The binding site on this target, a DUF6197 family protein from Streptomyces, posed a problem of mixed chemistry. Exposed leucine, valine and methionine side chains lay along its helices among lysine, arginine and acidic residues, so a binder had to cover nonpolar surface while accommodating the charges around it.

Target sequence: MTTVTAFRTFTEADTAAAVQIAVAEARFWQGPSGELATGEQVARHLDATLTVLSGRGWARVHGDPDPEPPVVDEAMSTKGLLLCLLRWVRDMARDSGPLTLMIAMMRAQDAAGDSDTSSVGGRVMDALLRARTGALYVSHTAWAEKQGRTFDEVRDVLETAAAFARTHGPATTAGA

Starting design, a 63-residue minibinder with three helices: MTLYERVSEVTDFLEETEEPSDEQLLAVAEFIRNAIKELEKRKLKYFVYYYYGPDAAYYMFGR

Folding the sequences together gives this model.
């Protein structure tokens, strides 16, 4: 029997196991800059990612290929040629459709985080997924793109990871 | 501004400029070249992030 409405897929045992994964890794909360990300900073990034996905829509996999380059005619004026190229580039730059988890994480980086919180946020999701499944390695990106994945499952991981980071991540600066 | 918005503005500018000067045409050409480079870098960053993770993407492309 399968229930869709009660998406509570992480148990207390799963969370405890994820904590053990995090403490076993000496640099778990350290981003590529070498700086520690606080639990709150990581959680804010994960919350922002969910906001991005909720607003734009979620796609399991990245969508259409790039548009083909325009067919140009040597009889075109310089202005005409440049307009053709601009319209082609504009089509490639168009950004209006639903996003994968990975791209939403990167977009949230600009609004609510940085490379460190992106890296650590991904690592938190990986640890939770490893804890729940027992797998040695899980990539949240590959996990989210697996056939059959639903947005409810992606939301559950993001929310659980944000709560995990707030609870178990490094504290914010004292006395602030 | 997003790249899409910047490209849209330059497209509108060129459409509305009946006889652009050589200087204006060169500026648009350089803008196009830089926009294509930005798009190619973005695609490569997404590829590296997906296959090798966000740390690798940071080390190759910066923030």
């Amino acid at each position: 029997m399968t229930t869709v409405t009660a998406f509570r897929t992480f148990t207390e045992a799963d969370t405890a196991a994820a904590v053990q994964i995090a403490v076993a890794e000496a640099r778990f909360w350290q981003g590529p800059s070498g700086e520690l990300a606080t639990g709150e900073q990581v959680a804010r990034h994960l919350d922002a990612t969910l906001t991005v996905l909720s607003g734009r829509g979620w796609a399991r996999v990245h969508g259409d290929p790039d548009p083909e380059p325009p067919v140009v005619d040597e009889a075109m004026s310089t202005k005409g040629l440049l307009l053709c190229l601009l319209r082609w580039v504009r089509d490639m730059a168009r950004d209006s459709g639903p996003l994968t988890l990975m791209i939403a994480m990167m977009r949230a980086q600009d609004a609510a985080g940085d490379s460190d919180t992106s890296s650590v946020g991904g690592r938190v999701m990986d640890a939770l997924l490893r804890a729940r499944t027992g797998a040695l390695y899980v990539s949240h990106t590959a996990w989210a793109e697996k056939q059959g994945r639903t947005f409810d499952e992606v939301r559950d991981v993001l929310e659980t990871a944000a709560a995990f980071a707030r609870t178990h991540g490094p504290a914010t600066t004292a006395g602030a | 501004m997003t790249l899409y918005e910047r490209v849209s503005e330059v497209t509108d500018f060129l459409e509305e400029t009946e006889e652009p000067s050589d200087e204006q045409l060169l500026a648009v050409a350089e803008f196009i070249r830089n926009a294509i480079k930005e798009l190619e870098k973005r695609k490569l960053k997404y590829f590296v992030y997906y296959y090798y993770g966000p740390d690798a993407a940071y080390y190759m492309f910066g923030r």

All structures and outcomes described here were computed, and none was measured at the bench. A script chose the changes, and each mutant was compared with the parent sequence, meaning the best design up to that point. Changes always refer to binder residues.

## Mutant 1: L14G+D55T

Binder Leu14, in helix 1, lay against target Lys79, Leu82, Leu83 and Leu86, and its backbone hydrogen-bonded to Lys79. Asp55, in helix 3, touched target Pro32, hydrogen-bonded to Ser119 and formed a salt bridge with Arg123. The pair was predicted to be severely deleterious, and the complex could not be placed reliably. Glycine probably left the leucine patch uncovered and loosened the helix, although the loss of aspartate may have contributed.

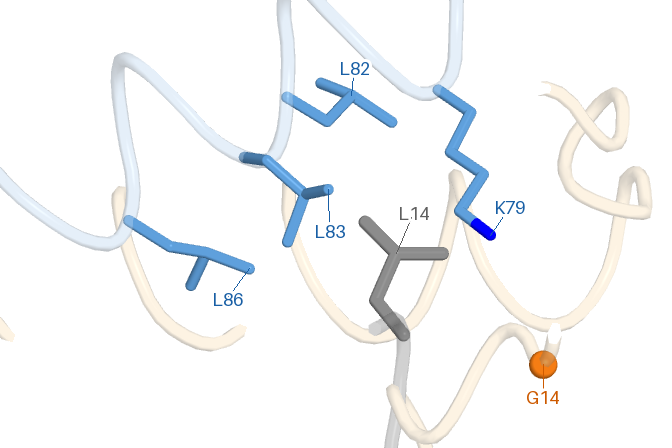
L14G, placed in the parent's pose near target Lys79, Leu82, Leu83 and Leu86, with the old side chain gray, the new one orange and target residues blue. Each close-up shows one of several predicted models, with close polar atoms joined by dashes; the text counts only contacts that most of the models share.

## Mutant 2: V10Y+Y46F+R63K

Val10 in helix 1 touched target Leu86, and Tyr46 in helix 2 touched target Met102, Ile103 and Met106. The terminal Arg63 hydrogen-bonded to the backbone of target Gly113 and met Asp114. These changes were predicted to be neutral. Tyr10 still reached Leu86, Phe46 traded Met102 for target His62, and Lys63 paired with target Glu35, Asp114 and Asp116. The new salt bridges brought no net benefit, perhaps because they were exposed to solvent.

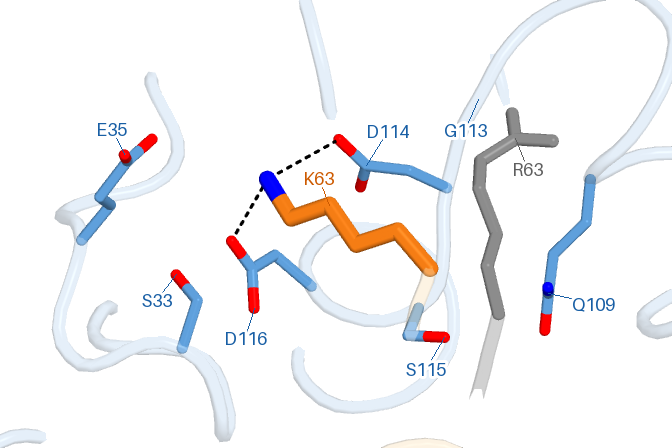
R63K beside target Glu35, Gly113, Asp114 and Asp116.

## Mutant 3: Y4W+L14H

Tyr4, in helix 1, rested on target Arg90, Ala93 and Arg94 and hydrogen-bonded to Arg94, while Leu14 covered the leucine patch. This mutant ranked far lower. His14 made no stable contact, and Trp4 turned up at target Leu83 and Leu86, suggesting that helix 1 had slid along the site. A polar imidazole may have been unable to hold the patch, or the large indole may have competed for it.

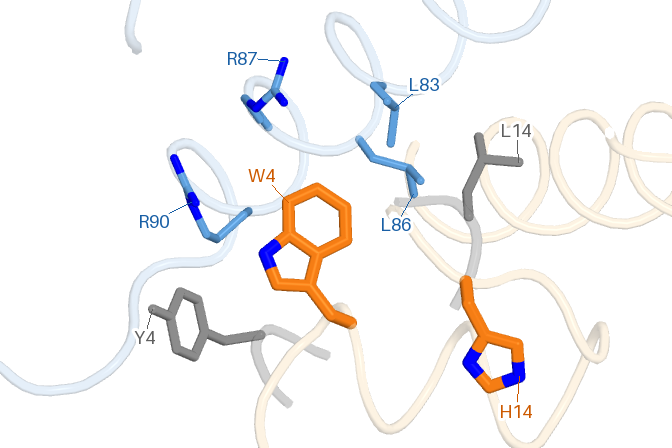
Y4W+L14H near target Leu83, Leu86, Arg87 and Arg90, with the parent superimposed on the mutant's pose.

## Mutant 4: V7Q+A35D+Y50F

Val7, in helix 1, contacted target Leu86, Val89 and Arg90. In helix 2, Ala35 grazed target Val89, and Tyr50 met target Met102 and Thr141. The combination was predicted to be very harmful. Gln7 lost Leu86, as did binder Thr11 and Phe31, and Phe50 only brushed the target. Asp35 placed a charge beside nonpolar Val89, a plausible cost that could not be separated from the other changes.

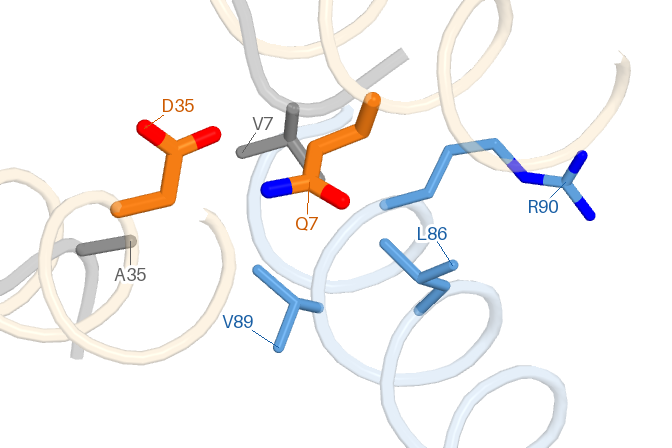
V7Q+A35D with target Leu86, Val89 and Arg90.

## Mutant 5: Y46F+Y49F

Both helix 2 tyrosines lay on target Met102 and Met106; Tyr46 also touched Ile103, and Tyr49 hydrogen-bonded to target Ser118. Removing both hydroxyls was predicted to be harmless. Phe46 kept Ile103 and Met106, and Phe49 kept both methionines and stayed against Ser118. Nonpolar contact with the flexible methionines apparently mattered more than the hydrogen bond.

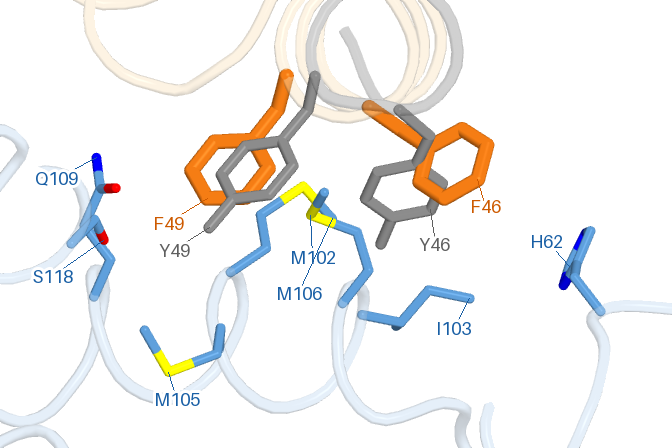
Y46F+Y49F among target His62, Met102, Ile103, Met106 and Ser118.

## Mutant 6: L14F+L39I+Y58F

Besides Leu14 on the leucine patch, this mutant altered Leu39 in helix 2, which touched target Met92 and Ala93, and Tyr58 in helix 3, which touched target Pro32, Ser33 and Ser115. It ranked level with the parent sequence. Each replacement retained its predecessor's partners, suggesting that these sites accepted nonpolar side chains of more than one shape.

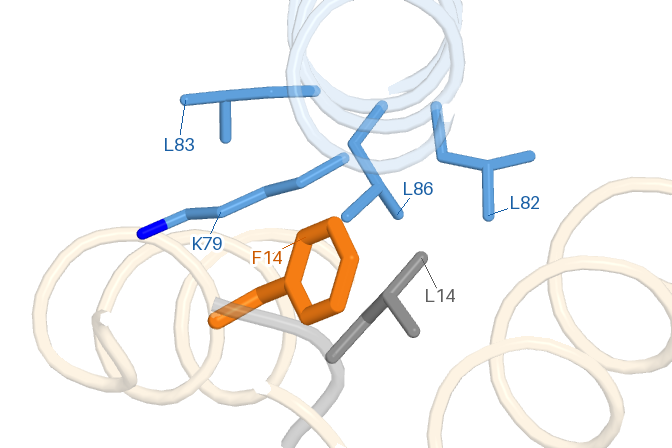
L14F against target Lys79, Leu82, Leu83 and Leu86.

## Mutant 7: V7R+L14M+L25P

Val7 and Leu14 both contacted target Leu86, and Leu25 in helix 2 lay on target Thr78, Lys79 and Leu82. The changes were predicted to be strongly deleterious, leaving no dependable binding pose. Proline may have disrupted helix 2, and Arg7 would have brought a positive charge close to target Arg90. Methionine, chemically similar to leucine, seemed the least likely cause.

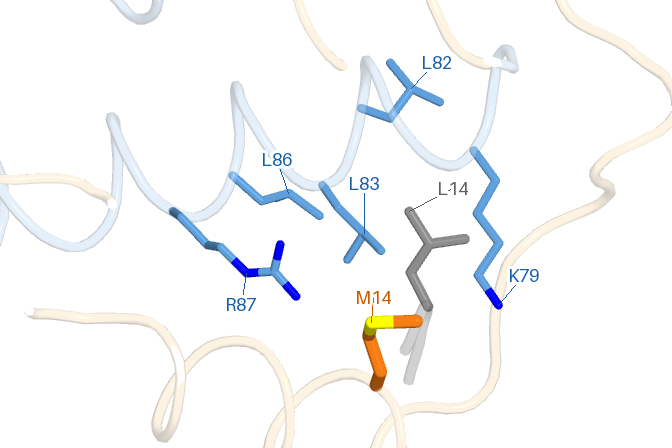
L14M, placed in the parent's pose near target Lys79, Leu82, Leu83 and Leu86.

## Mutant 8: A35L+R63F

Ala35 sat just within reach of target Val89, and Arg63 engaged target Gly113 and Asp114. This mutant ranked lower. Leu35 made firmer contact with Val89, but binder Val7 lost it. Phe63 gave up the hydrogen bond and moved onto target Met106, which binder Lys45 no longer touched. The added nonpolar bulk may have displaced existing contacts instead of extending the interface.

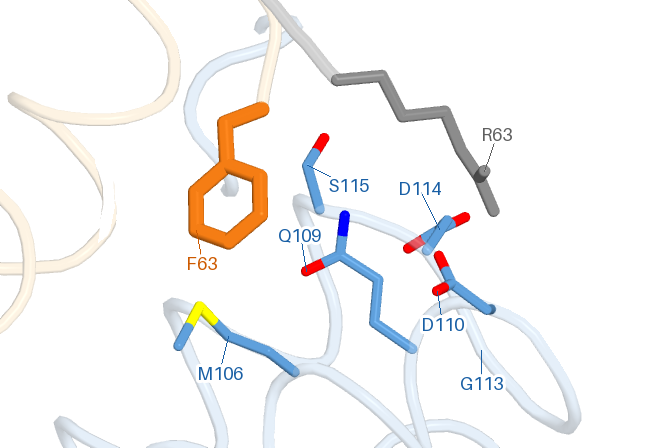
R63F with target Met106, Gly113 and Asp114.

## Mutant 9: V7I+E18L+Y46F

Val7 lay on target Leu86, Val89 and Arg90, the loop residue Glu18 skimmed target Lys79, and Tyr46 covered the methionine patch. The predicted effect was neutral. Ile7 kept all of valine's partners, Leu18 remained peripheral, and Phe46 held target Ile103 and Met106. Position 7 seemed to have room for an extra carbon on a similarly branched side chain.

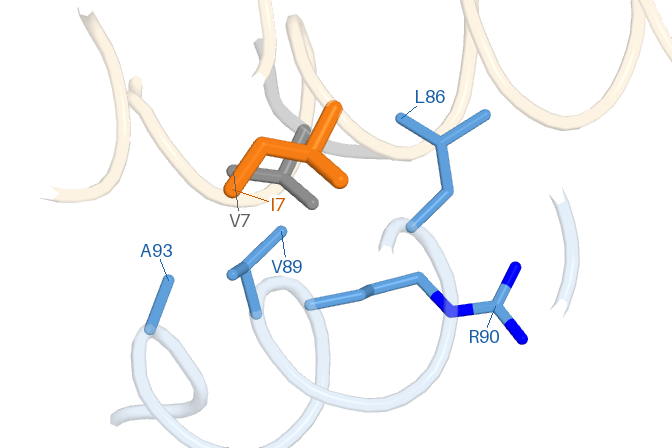
V7I against target Leu86, Val89 and Arg90.

## Mutant 10: Y4H+L14I

Tyr4 had spanned target Arg90, Ala93 and Arg94, and Leu14 had spanned target Lys79 and the leucine patch. Replacing both was predicted to be harmless. His4 kept the same neighbours without the hydrogen bond, and Ile14 lost only Leu82. In contrast to mutant 3, a modest ring at position 4 and a hydrocarbon at 14 were apparently enough to keep helix 1 in place.

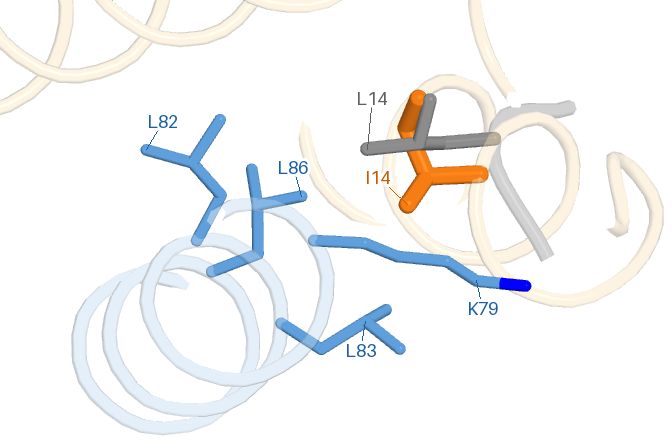
L14I with target Lys79, Leu82, Leu83 and Leu86.

## Mutant 11: Y4Q+V7Y+Y59I

Tyr4 and Val7 shared target Arg90, with Val7 also reaching Leu86, while Tyr59 in helix 3 rested on target Pro32. The set was predicted to be harmful. Gln4 made only glancing contacts, Tyr7 reached Ala93 in place of Leu86, and Ile59 had no steady partner. Binder Leu3 also lost target Ala93, and Leu14 lost Leu86. Poorer seating of helix 1 was a likely cause, though helix 3 lost contact too.

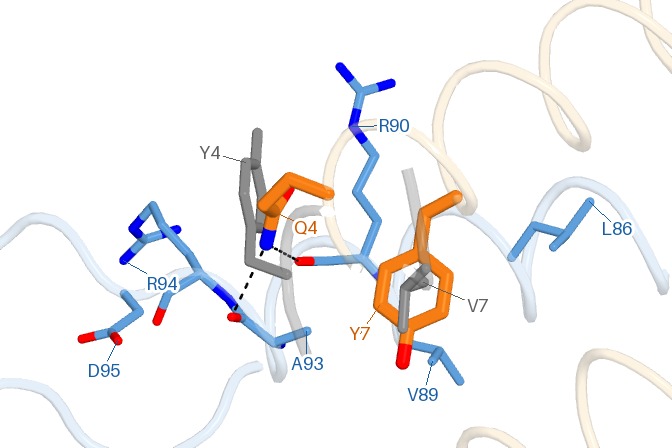
Y4Q+V7Y near target Leu86, Val89, Arg90, Ala93 and Arg94.

## Mutant 12: L14M+Y46F

Leu14 covered target Leu82, Leu83 and Leu86, and Tyr46 covered target Met102, Ile103 and Met106. The ranking was essentially unchanged. Met14 kept Lys79, Leu82 and Leu86, while Phe46 only grazed Met106. This tolerance of methionine pointed to V7R, L25P or both as the problem in mutant 7.

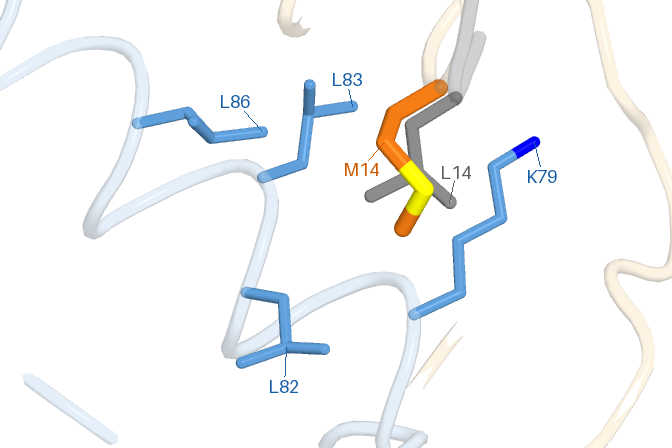
L14M near target Lys79, Leu82, Leu83 and Leu86, with the parent superimposed on the mutant's pose.

## Mutant 13: V7Q+Y50K

Val7 touched target Leu86, Val89 and Arg90, and Tyr50 touched target Met102 and Thr141. Together the changes were predicted to be neutral. Gln7 again lost Leu86, while Lys50 kept Met102 and formed a salt bridge with target Glu145. Either that bridge offset a cost at position 7, or glutamine was tolerated and mutant 4 suffered mainly from A35D or Y50F.

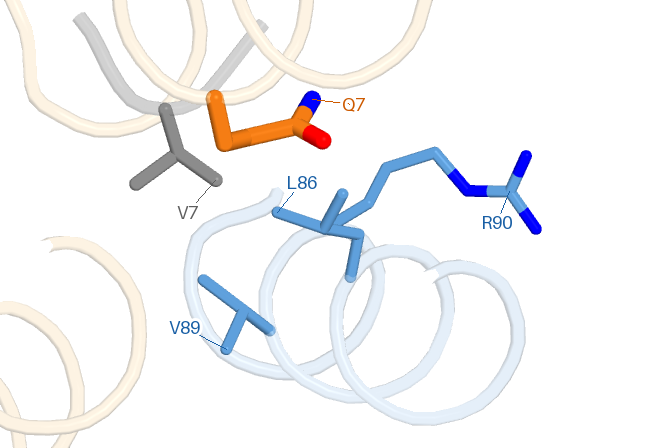
V7Q beside target Leu86, Val89 and Arg90.

## Mutant 14: E15K+D55Y+Y58A

Glu15, in helix 1, touched target Leu83 and paired with Arg87. Asp55 bonded to target Ser119 and Arg123, and Tyr58 lay on target Pro32, Ser33 and Ser115. This mutant ranked alongside the parent sequence. Both salt bridges disappeared, but Lys15 gained a backbone hydrogen bond to target Lys79, Tyr55 covered Pro32 and Ser119, and Ala58 kept Pro32 and Ser115. Neither bridge appeared essential, which strengthened the case against Gly14 in mutant 1.

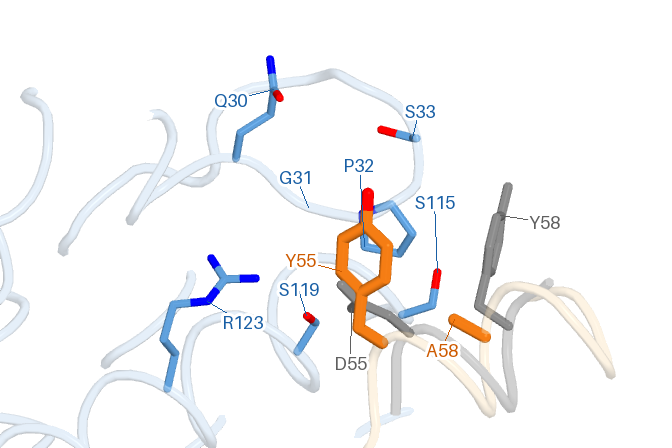
D55Y+Y58A with target Pro32, Ser33, Ser115, Ser119 and Arg123.

## Mutant 15: E15Y+Y50R+R63D

Glu15 contacted target Leu83 and Arg87, Tyr50 contacted target Met102 and Thr141, and Arg63 contacted target Gly113 and Asp114. The changes were predicted to be beneficial, and this mutant became the parent sequence. Tyr15 stayed on Leu83 and hydrogen-bonded through its backbone to target Lys79. Arg50 kept Met102 and formed a salt bridge with target Glu145, while Asp63 made backbone hydrogen bonds with target Gln109 and Ser115. Charge pairing at position 50 may have helped, but lysine had made the same bridge without a net gain, and no single change could be credited.

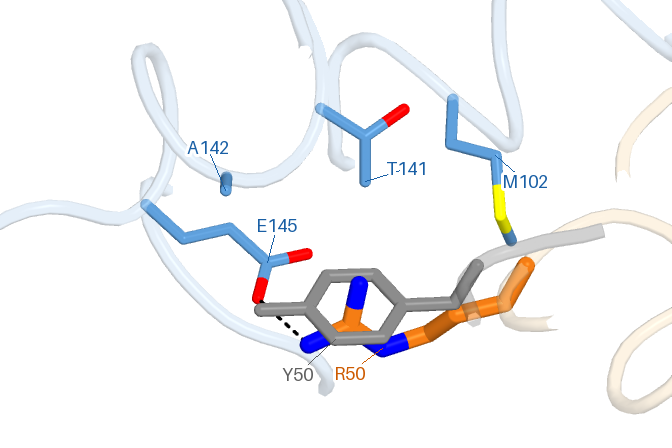
Y50R with target Met102, Thr141 and Glu145.

## Mutant 16: Y15E+L39I+Y46S

In the new parent sequence, Tyr15 met target Lys79 and Leu83, Leu39 met target Met92 and Ala93, and Tyr46 touched target Met106 and hydrogen-bonded to Arg107. This set was predicted to be harmless and was not carried forward. Glu15 recovered its bridge to target Arg87, Ile39 kept leucine's partners, and Ser46 only skimmed the methionine patch. The ring at 46 thus appeared dispensable here, and the preceding gain probably owed more to positions 50 or 63 than to Tyr15.

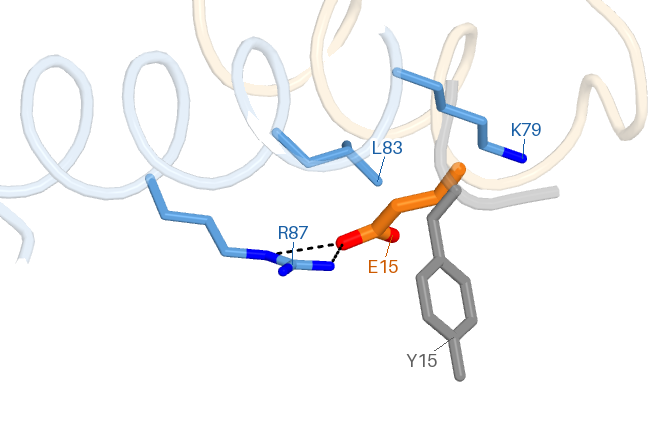
Y15E beside target Lys79, Leu83 and Arg87.

## Mutant 17: M1P+A57V

Neither the N-terminal Met1 nor Ala57 in helix 3 had a steady partner on the target. The pair was predicted to be helpful and was retained. Pro1 and Val57 likewise made no stable contact. Elsewhere, binder Tyr46 regained target Met102, and Tyr49 moved its hydrogen bond from target Ser118 to His140. An effect on the binder's own packing was possible, but the contacts did not explain the gain.

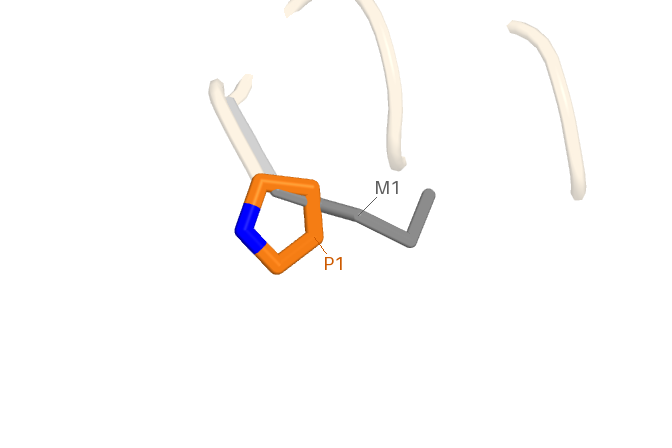
M1P, with no target residue near enough to be drawn.

## What the predictions favored

The best design overall was mutant 17, carrying M1P+E15Y+Y50R+A57V+R63D. It ranked far higher than the starting design, and its interface was modelled with confidence.

Final sequence: PTLYERVSEVTDFLYETEEPSDEQLLAVAEFIRNAIKELEKRKLKYFVYRYYGPDAVYYMFGD

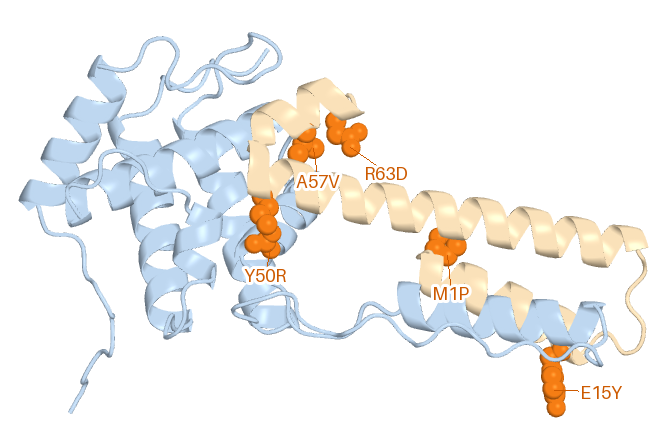
The final complex, with the target pale blue, the binder pale orange and side chains that differ from the start as orange spheres.

The predictions favored continuous nonpolar cover of the target helix running from Lys79 to Ala93. Binder position 14 was central: leucine, isoleucine, methionine and phenylalanine all served, whereas glycine and histidine appeared only in mutants that ranked far lower. Valine or isoleucine at 7 preserved contact with target Leu86, tyrosine or histidine fitted at 4, and leucine or isoleucine at 39. Binder Leu25, Val28, Phe31, Ile32 and Ile36 completed this face, although only Leu25 was varied.

The target's methionine patch was more permissive, accepting tyrosine or phenylalanine at binder positions 46 and 49, and even serine at 46. At the margins, the favored design placed arginine at 50 opposite target Glu145 and aspartate at 63 near target Gln109 and Ser115. The salt bridges from binder positions 15 and 55 were replaceable.

With the caveat that every change was tested alongside others, the predictions argued against proline at 25, arginine or tyrosine at 7, charge or extra bulk at 35, and phenylalanine at 63. They also disfavored tryptophan or glutamine at 4 and, most clearly, a side chain at 14 too small or too polar to cover the target's leucines.